The target was a SirA family protein from Halothiobacillus.

Target sequence (residues cited without a prefix): MEVIDARGLRCPMPLLRARRFLSTIAPGEVVQIWATDLGAPADFEAYCAQTGHELIGVEREAAAPEFFKITLAKCS

Starting antibody Fv (heavy chain H: and light chain L:, each numbered sequentially): VH: QVQLQESGPELVKPGASVKISCKASGYTFTDDGMSWVKQSNGKSLEWIGIIDPEDGETNYNQKFKGKATLTVDQASSTAYMQLNSLTSEDSAVYYCVRSENRDPGLFYWGQGTTLTVSS VL: DIVLTQSPSSIYASLGERVTLTCKASQDISDSLNWFQQKPGKSPKTLIYRISNLEDGVPSRFSGGGSGQDYSLTISSLEFEDIGIYYCLQHFKVPWTFGGGTRLEIK

A model of the two together, with the target as the first chain:
């Protein structure tokens, strides 16, 4: 599973980084995005609804600072 | 100093396409996203979308999908917006807006491009 | 889409008066609220970013505040150069959305 580190980036840059990577992988493959932007989960939820990609989950990581781990799979 | 210089006013016929340019200077063009904003009737502001000049990735307001296409030319530090199938509802002032990717997330506006669509 | 409702739609005020504009969001937008000023015939100019931070070169009579869904812009002592339209913008989530604007005039 590939990780995209988008911590420190503001809306919608985490989404754009993920979109770039998703264009390079096969359907069904999984990516995880790390983001500190509080709007990132909502951006990815909307993106997955619009594209058909599967939003597998959103987890909060207890670090300094806290960040989201957003996991999704490329649609077929 | 940051400058965003847009192309000049456009007068076009319904059904045509137009390509508006935005030349950036005073910062590293690939460091920050470039947004486009439509201002109708001198007041209503609508975000059209954003492009990352680093790799050309875009995110569009759903309202403008199919209407607007955003591109960049890194070599000339220029962002472009093409508007297709123009109608009178597309008559507006269009701004390019540099938005910083990281904190503090500041916005810098171009001078605007007036588009008039008339028969 | 997140709706920003600005009020009042117009303000007529005298020089030196304290003026307050409001912007209400349809949901919590954290700190992702900016204020812009558009003077007649000009492009918008950033005044305040992230609720309360003044852009460089903006006079100290401008201030911003609020949290959650309720935000305000205050001009402590109105000047002639402050005439124009003031907009709020949320950049918490796409699509980014603007308020409808508040027109400020001097009587």

All structures and binding effects described here were computed, and none was measured.

Step 1 replaced H:threonine 58 with alanine and H:asparagine 101 with glycine, and predicted affinity fell sharply. In CDR-H3, H:Asn101 had rested against Met13 and formed a main-chain hydrogen bond with Arg10, whereas H:Thr58 in CDR-H2 only grazed Leu16 and Arg19. The variant could not be placed reliably on the target. Glycine may have removed the Met13 contact and loosened the loop.

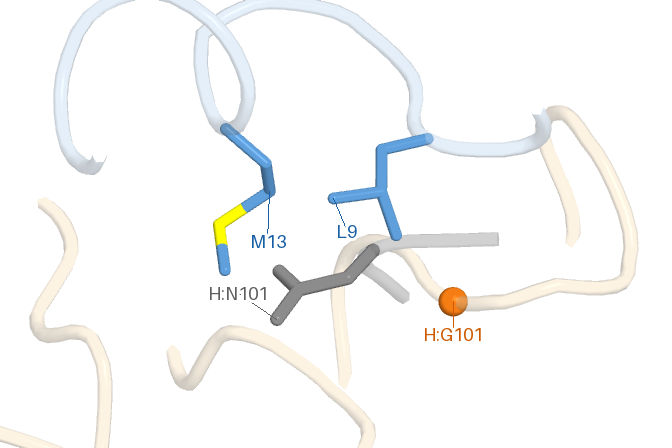
H:asparagine 101 to glycine near Leu9 and Met13, with the old side chain gray, the new one orange and target residues blue. In every panel, a dashed line is a polar contact in that particular model; the text counts only contacts that most of the models share.

Step 2 again changed H:threonine 58 to alanine, now with L:serine 30 to tyrosine. Predicted affinity rose, and this design became the current lead. The backbone of H:Ala58 hydrogen-bonded to Arg19, although H:Glu57 lost contact with Arg20. In CDR-L1, L:Tyr30 lay against Leu38, which serine had hardly reached, plausibly covering more of that hydrophobic side chain. The result also pointed to glycine as the likelier problem in step 1.

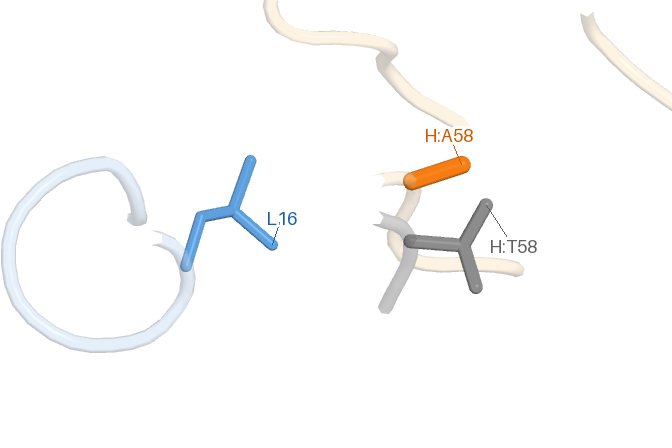
H:threonine 58 to alanine, shown with Leu16.

In step 3, H:aspartate 52 to glutamate and H:aspartate 103 to threonine were together expected to hurt binding. H:Glu52 kept the Met13 contact and the salt bridge to Arg17. H:Thr103, however, made no lasting contact where aspartate had paired with Arg10. Losing that charge pair was the more evident cost, though it was not tested alone.

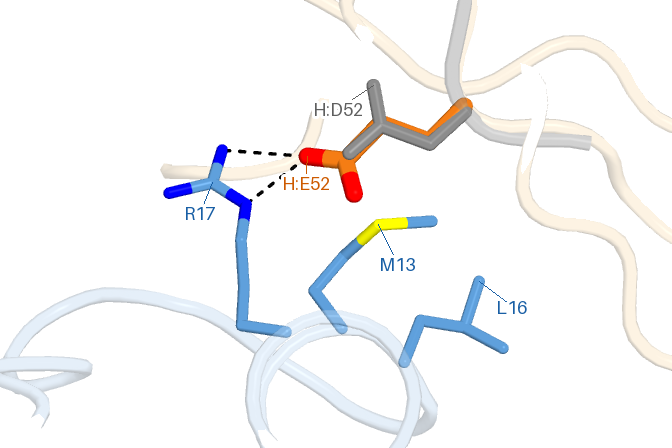
H:aspartate 52 to glutamate beside Met13, Leu16 and Arg17.

Step 4 combined H:asparagine 59 to leucine, L:tyrosine 30 to arginine, L:serine 32 to tyrosine and L:phenylalanine 92 to tyrosine. Predicted affinity fell steeply. Yet H:Leu59 reached Pro12, L:Arg30 still met Leu38, and L:Tyr92 kept the contacts with Leu38 and Gly39. L:Tyr32 even lay against Arg10 and hydrogen-bonded to Asp37 and the Leu38 backbone. These contacts did not explain the loss.

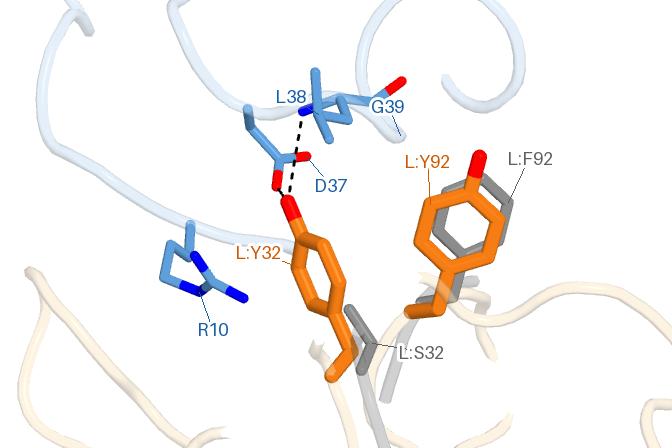
L:phenylalanine 92 to tyrosine and L:serine 32 to tyrosine, with Arg10, Asp37, Leu38 and Gly39.

H:proline 104 to threonine and L:phenylalanine 92 to arginine, tried in step 5, were expected to hurt considerably. Neither residue at H:104 made a steady contact. In CDR-L3, L:Arg92 retained Gly39 but lost Leu38, suggesting that a charged chain was a poor substitute for the ring there. Removing proline could also have altered the shape of CDR-H3.

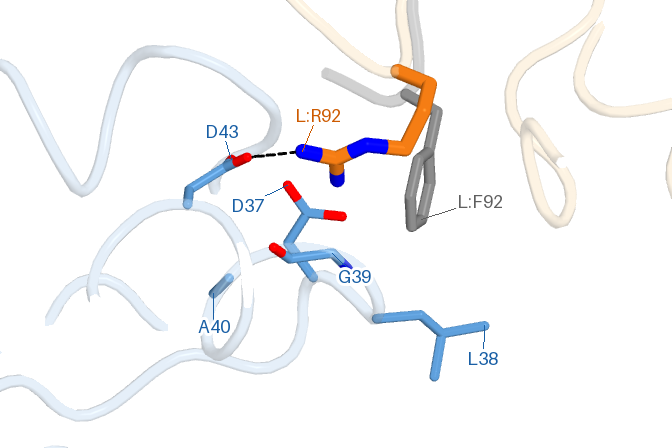
L:phenylalanine 92 to arginine among Asp37, Leu38, Gly39, Ala40 and Asp43.

Step 6 introduced H:serine 99 to valine, H:glycine 105 to histidine, L:isoleucine 51 to threonine and L:tryptophan 96 to phenylalanine. Predicted affinity rose, and all four were carried forward. Where glycine had only brushed Arg10, H:His105 lay against it and hydrogen-bonded to the Cys11 backbone. The smaller L:Phe96 kept Cys11 but gave up Pro12, while H:99 and L:51 stayed out of steady contact. Elsewhere, H:Ile50 gained contact with Met13 and H:Asp103 settled against Arg10. A closer fit around Arg10 was a plausible cause, but no replacement was isolated.

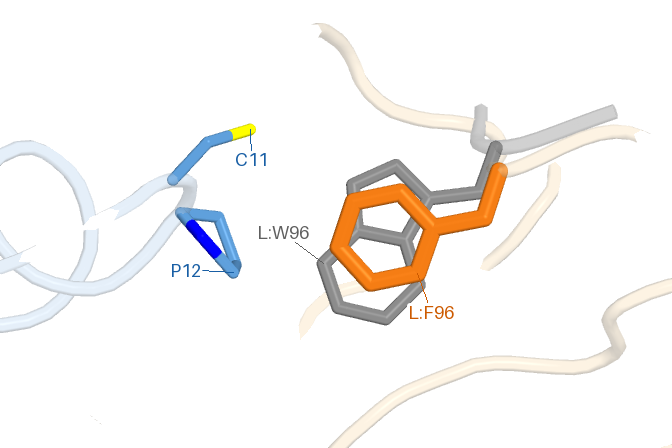
L:tryptophan 96 to phenylalanine next to Cys11 and Pro12.

Step 7 changed H:glutamate 57 to valine, H:arginine 102 to lysine, H:histidine 105 to proline and L:tyrosine 30 to serine, and predicted affinity dropped heavily. No dependable complex was obtained. In the current lead, these residues supplied a salt bridge to Arg19, hydrogen bonds to the backbones of Arg7 and Cys11, and cover for Leu38, respectively. Several separate attachments were therefore at risk together.

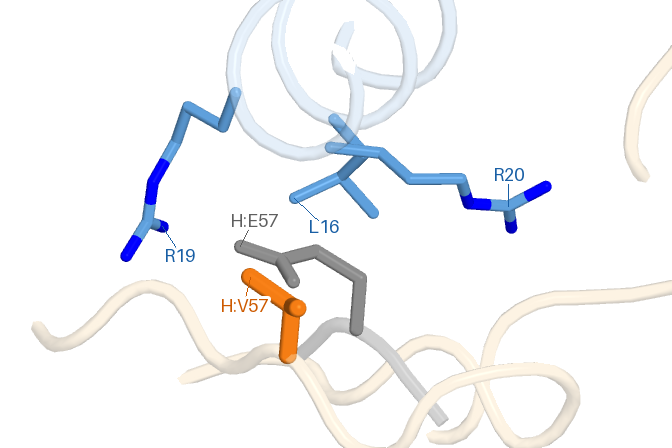
H:glutamate 57 to valine, with Leu16, Arg19 and Arg20.

For step 8, the replacements were H:aspartate 52 to phenylalanine, H:aspartate 55 to serine, H:asparagine 59 to arginine and L:phenylalanine 92 to asparagine. They were expected to hurt badly, and the binding mode was uncertain. H:Asp52 had paired with Arg17, H:Asp55 had lain against Arg20, and L:Phe92 had covered Leu38 and Gly39. Removing two acids and adding an arginine probably suited the target's arginine-rich helix poorly.

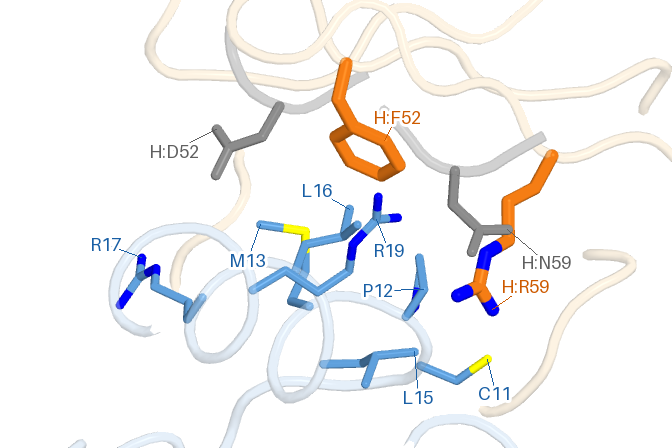
H:aspartate 52 to phenylalanine and H:asparagine 59 to arginine, with Cys11, Pro12, Met13, Leu15, Leu16, Arg17 and Arg19.

Step 9 paired H:glutamate 54 to lysine with H:asparagine 59 to glutamine. Predicted affinity rose, making this the current lead. Asparagine had only skimmed Leu15, Leu16 and Arg19, whereas the longer glutamine hydrogen-bonded to Arg19. H:Glu54 had made no steady contact, and lysine put a positive charge near Arg17, which would ordinarily be unfavorable. Glutamine thus seemed the likelier contributor.

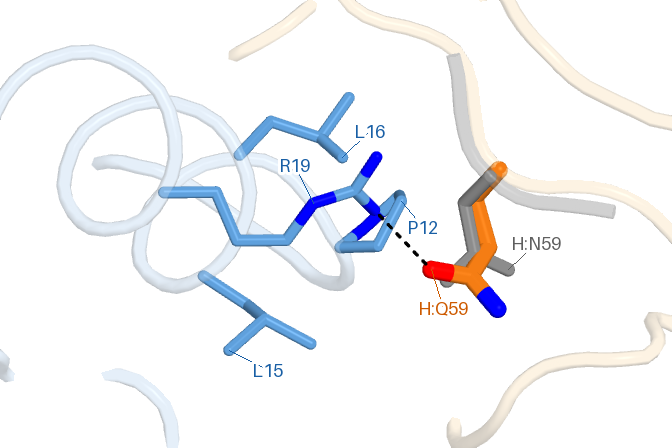
H:asparagine 59 to glutamine near Pro12, Leu15, Leu16 and Arg19.

In step 10, H:glutamate 57 to tyrosine, H:asparagine 101 to tryptophan, H:aspartate 103 to glutamate and H:histidine 105 to serine produced a large fall in predicted affinity. H:Tyr57 touched Arg19 without a salt bridge. H:Trp101 preserved the main-chain bond to Arg10 and the Met13 contact, and H:Glu103 still paired with Arg10. H:Ser105 hydrogen-bonded to Arg10 in place of the Cys11 backbone, and L:Ser32 lost the hydrogen bond it made to Arg10 in the current lead. Disturbance around Arg10 may have contributed.

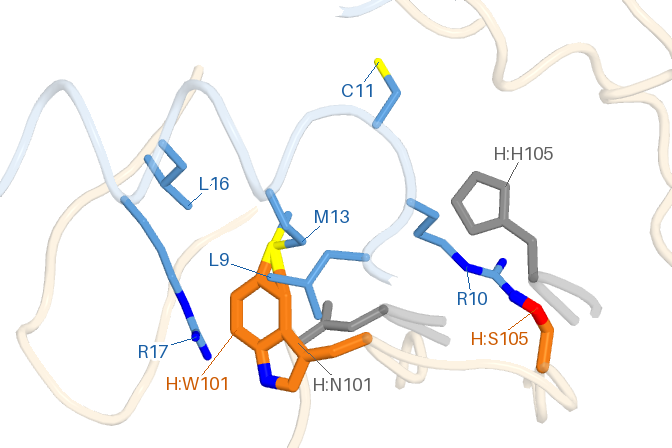
H:asparagine 101 to tryptophan and H:histidine 105 to serine, with Leu9, Arg10, Cys11, Met13, Leu16 and Arg17.

Step 11 tested H:aspartate 52 to threonine and L:phenylalanine 92 to isoleucine, which were expected to hurt. H:Thr52 lost the Arg17 salt bridge and only grazed Met13 and Leu16. H:Arg102, rather than H:Lys54, now lay near the like charge of Arg17. L:Ile92 kept Gly39 but not Leu38, so hydrophobicity alone did not reproduce the ring's reach. Either loss could have mattered.

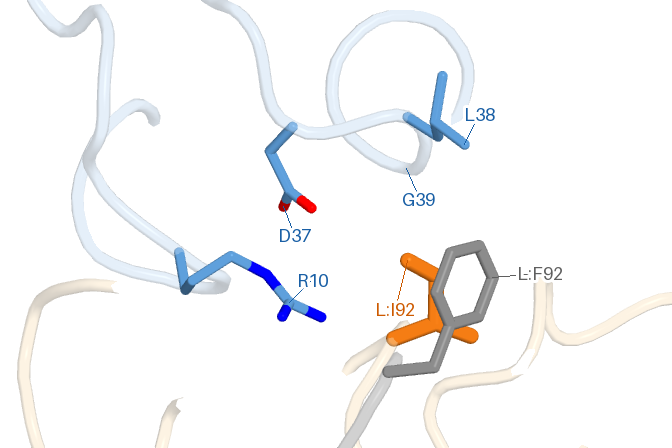
L:phenylalanine 92 to isoleucine, with Arg10, Asp37, Leu38 and Gly39.

Step 12 comprised H:aspartate 52 to tyrosine, H:aspartate 103 to leucine, L:serine 32 to asparagine and L:arginine 50 to tryptophan. Predicted affinity fell sharply, and no trustworthy placement emerged. The acids that paired with Arg17 and Arg10 were both gone, as was the serine that hydrogen-bonded to Arg10. Any relief from removing the positive charge of L:Arg50 near Arg10 apparently did not compensate.

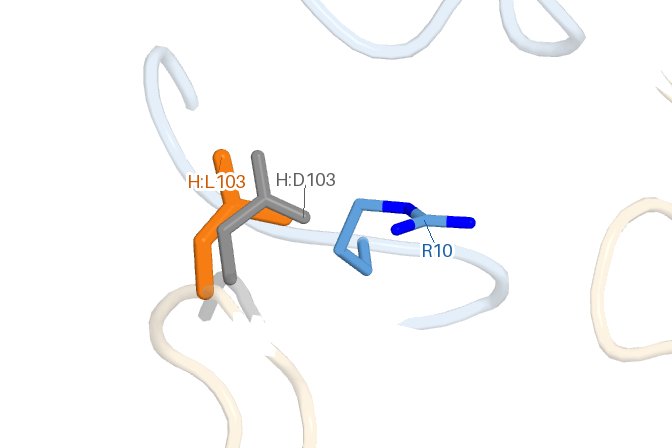
H:aspartate 103 to leucine beside Arg10, with the variant laid onto the earlier design's pose.

With H:glutamate 57 to valine and L:valine 94 to alanine in step 13, predicted affinity was essentially unchanged, and the current lead stayed. H:Val57 contacted Leu16, Arg19 and Arg20 without a salt bridge, and H:Gln59 lost its hydrogen bond to Arg19. L:Ala94 only brushed Cys11, where valine had met both Cys11 and Pro12. The polar links of these side chains to Arg19 thus appeared dispensable, perhaps offset by valine's nonpolar contact with the helix. H:Val57 alone was also unlikely to explain step 7.

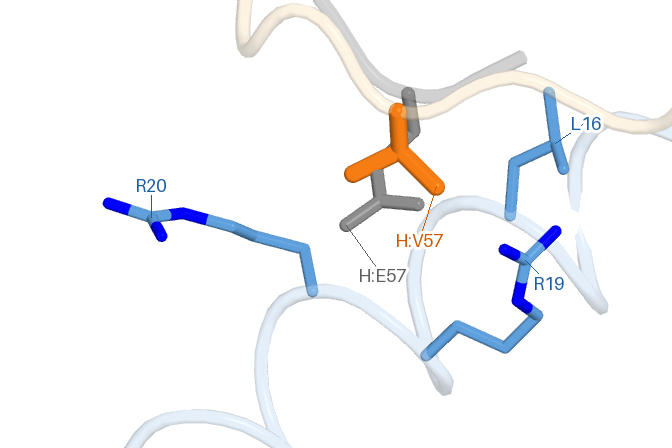
H:glutamate 57 to valine alongside Leu16, Arg19 and Arg20.

Step 14 returned H:lysine 54 to glutamate and changed H:aspartate 103 to glutamate. The pair was expected neither to help nor to hurt, and was not retained. H:Glu54 removed the like-charge encounter with Arg17 but made no lasting contact. H:Glu103 preserved the salt bridge and close contact with Arg10, and L:His91 gained a backbone hydrogen bond to that residue. Either acid appeared to serve at H:103, and the charge at H:54 seemed to matter little.

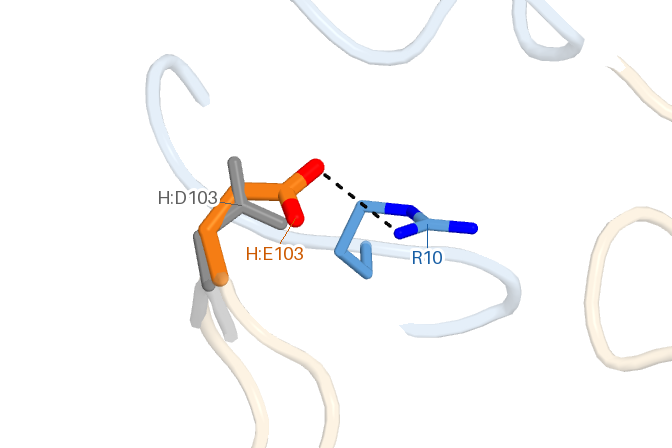
H:aspartate 103 to glutamate, shown with Arg10.

Step 15 brought together H:arginine 102 to glutamine, L:arginine 50 to isoleucine, L:histidine 91 to valine and L:valine 94 to arginine. Predicted affinity fell far below that of the current lead, with no reliable model of the complex. H:Arg102 had hydrogen-bonded to the Arg7 backbone and lain along Gly8 and Leu9, while L:Arg50 and L:His91 sat near Arg10. The shorter glutamine may have lacked reach, and arginine at L:94 may have fitted poorly against nonpolar Cys11 and Pro12.

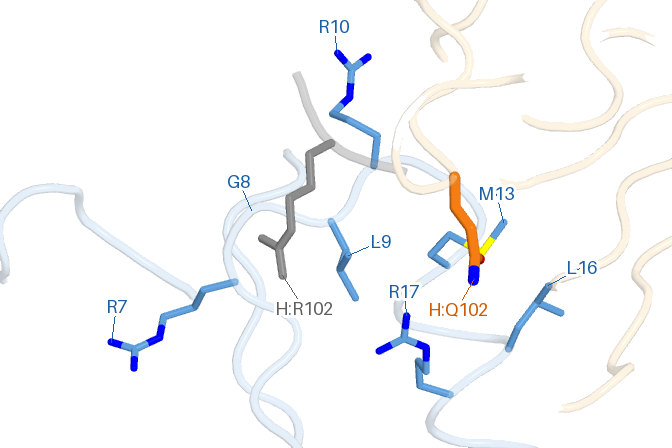
H:arginine 102 to glutamine with Arg7, Gly8, Leu9, Arg10, Met13, Leu16 and Arg17, the variant laid onto the earlier design's pose.

In step 16, H:arginine 102 to lysine, L:tyrosine 30 to phenylalanine, L:arginine 50 to phenylalanine and L:valine 94 to leucine were expected to hurt greatly. H:Lys102 kept Leu9 but lost Gly8 and the bond to the Arg7 backbone. H:Asp52 also lost Met13, and L:Ser32 its bond to Arg10. The new light-chain contacts looked sound: L:Phe30 met Leu38, L:Phe50 lay against Arg10, and L:Leu94 kept Cys11 and Pro12 while adding a backbone hydrogen bond to Asp43. Positive charge alone seemed insufficient at H:102, although the other replacements could have shared the cost.

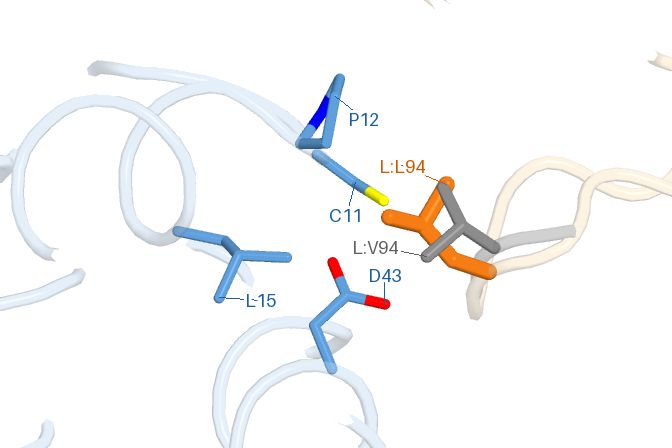
L:valine 94 to leucine with Cys11, Pro12, Leu15 and Asp43, the old binder laid onto the new pose.

Step 17 combined H:glutamate 57 to valine with H:aspartate 103 to glutamate. Predicted affinity held about level, and the current lead was kept. Valine again lay across Leu16, Arg19 and Arg20 without a salt bridge, while glutamate maintained the pairing with Arg10 and L:His91 gained its backbone bond to Arg10. This supported the inference that H:57 did not need a charge.

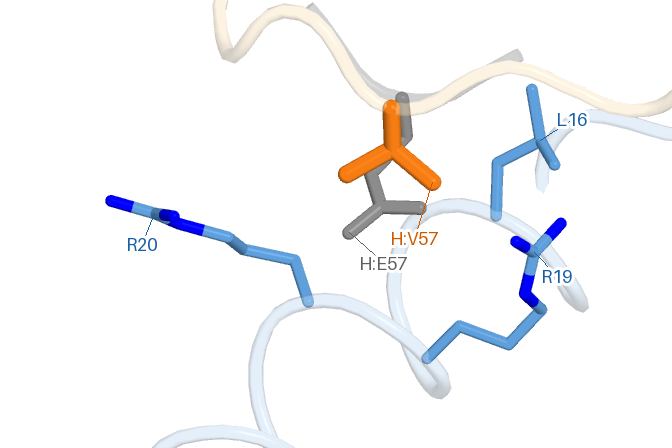
H:glutamate 57 to valine, drawn with Leu16, Arg19 and Arg20.

H:asparagine 101 to glutamate and L:valine 94 to alanine, in step 18, left predicted affinity about the same and were not adopted. H:Glu101 kept the main-chain bond to Arg10 and the Met13 contact, and added contact with Leu9 and a salt bridge to Arg17. L:Ala94 again only brushed Cys11, and H:Gln59 lost its bond to Arg19. The gains may have been small or balanced by these losses.

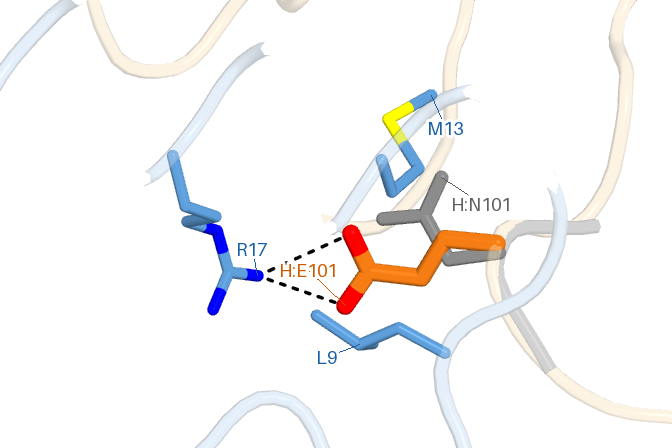
H:asparagine 101 to glutamate near Leu9, Met13 and Arg17.

The best design overall was that of step 9, with a confidently modelled interface and a predicted affinity far above the start. It carried H:Lys54, H:Ala58, H:Gln59, H:Val99, H:His105, L:Tyr30, L:Thr51 and L:Phe96.

Final sequence: VH: QVQLQESGPELVKPGASVKISCKASGYTFTDDGMSWVKQSNGKSLEWIGIIDPKDGEAQYNQKFKGKATLTVDQASSTAYMQLNSLTSEDSAVYYCVRVENRDPHLFYWGQGTTLTVSS VL: DIVLTQSPSSIYASLGERVTLTCKASQDIYDSLNWFQQKPGKSPKTLIYRTSNLEDGVPSRFSGGGSGQDYSLTISSLEFEDIGIYYCLQHFKVPFTFGGGTRLEIK

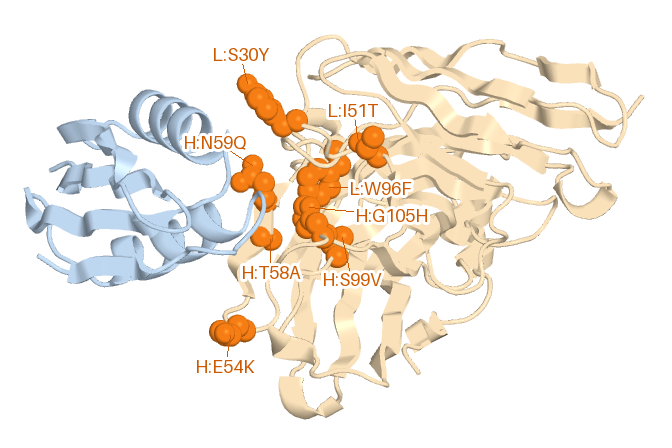
The whole final complex, with the target pale blue, the binder pale orange and side chains that differ from the start as orange spheres.

The predictions favored a binder that gripped the loop from Arg7 to Pro12, although grouped replacements made each individual preference an inference. Arg10 was best surrounded by an acid at H:103, histidine at H:105, serine at L:32 and the backbone of H:101, where asparagine or glutamate served. Arginine at H:102 and histidine at H:105 bonded to the loop's backbone. Along the adjoining helix, the favored partners were aspartate at H:52 for Met13 and Arg17, alanine at H:58 and glutamine at H:59 for Arg19, and either glutamate or valine at H:57. Leu38 was best covered by the aromatic rings of L:Tyr30 and L:Phe92, and Cys11 and Pro12 by nonpolar H:Ile50, L:Phe96 and L:Val94, the last of which tolerated alanine.

The predictions argued against removing the acid at H:103, placing glycine at H:101, or replacing H:Asp52, H:Arg102 or L:Phe92, even with similar residues. Replacing L:Arg50 with a hydrophobic residue likewise never accompanied a gain, despite its like charge beside Arg10, and extra contacts from bulkier side chains were no guarantee of higher predicted affinity.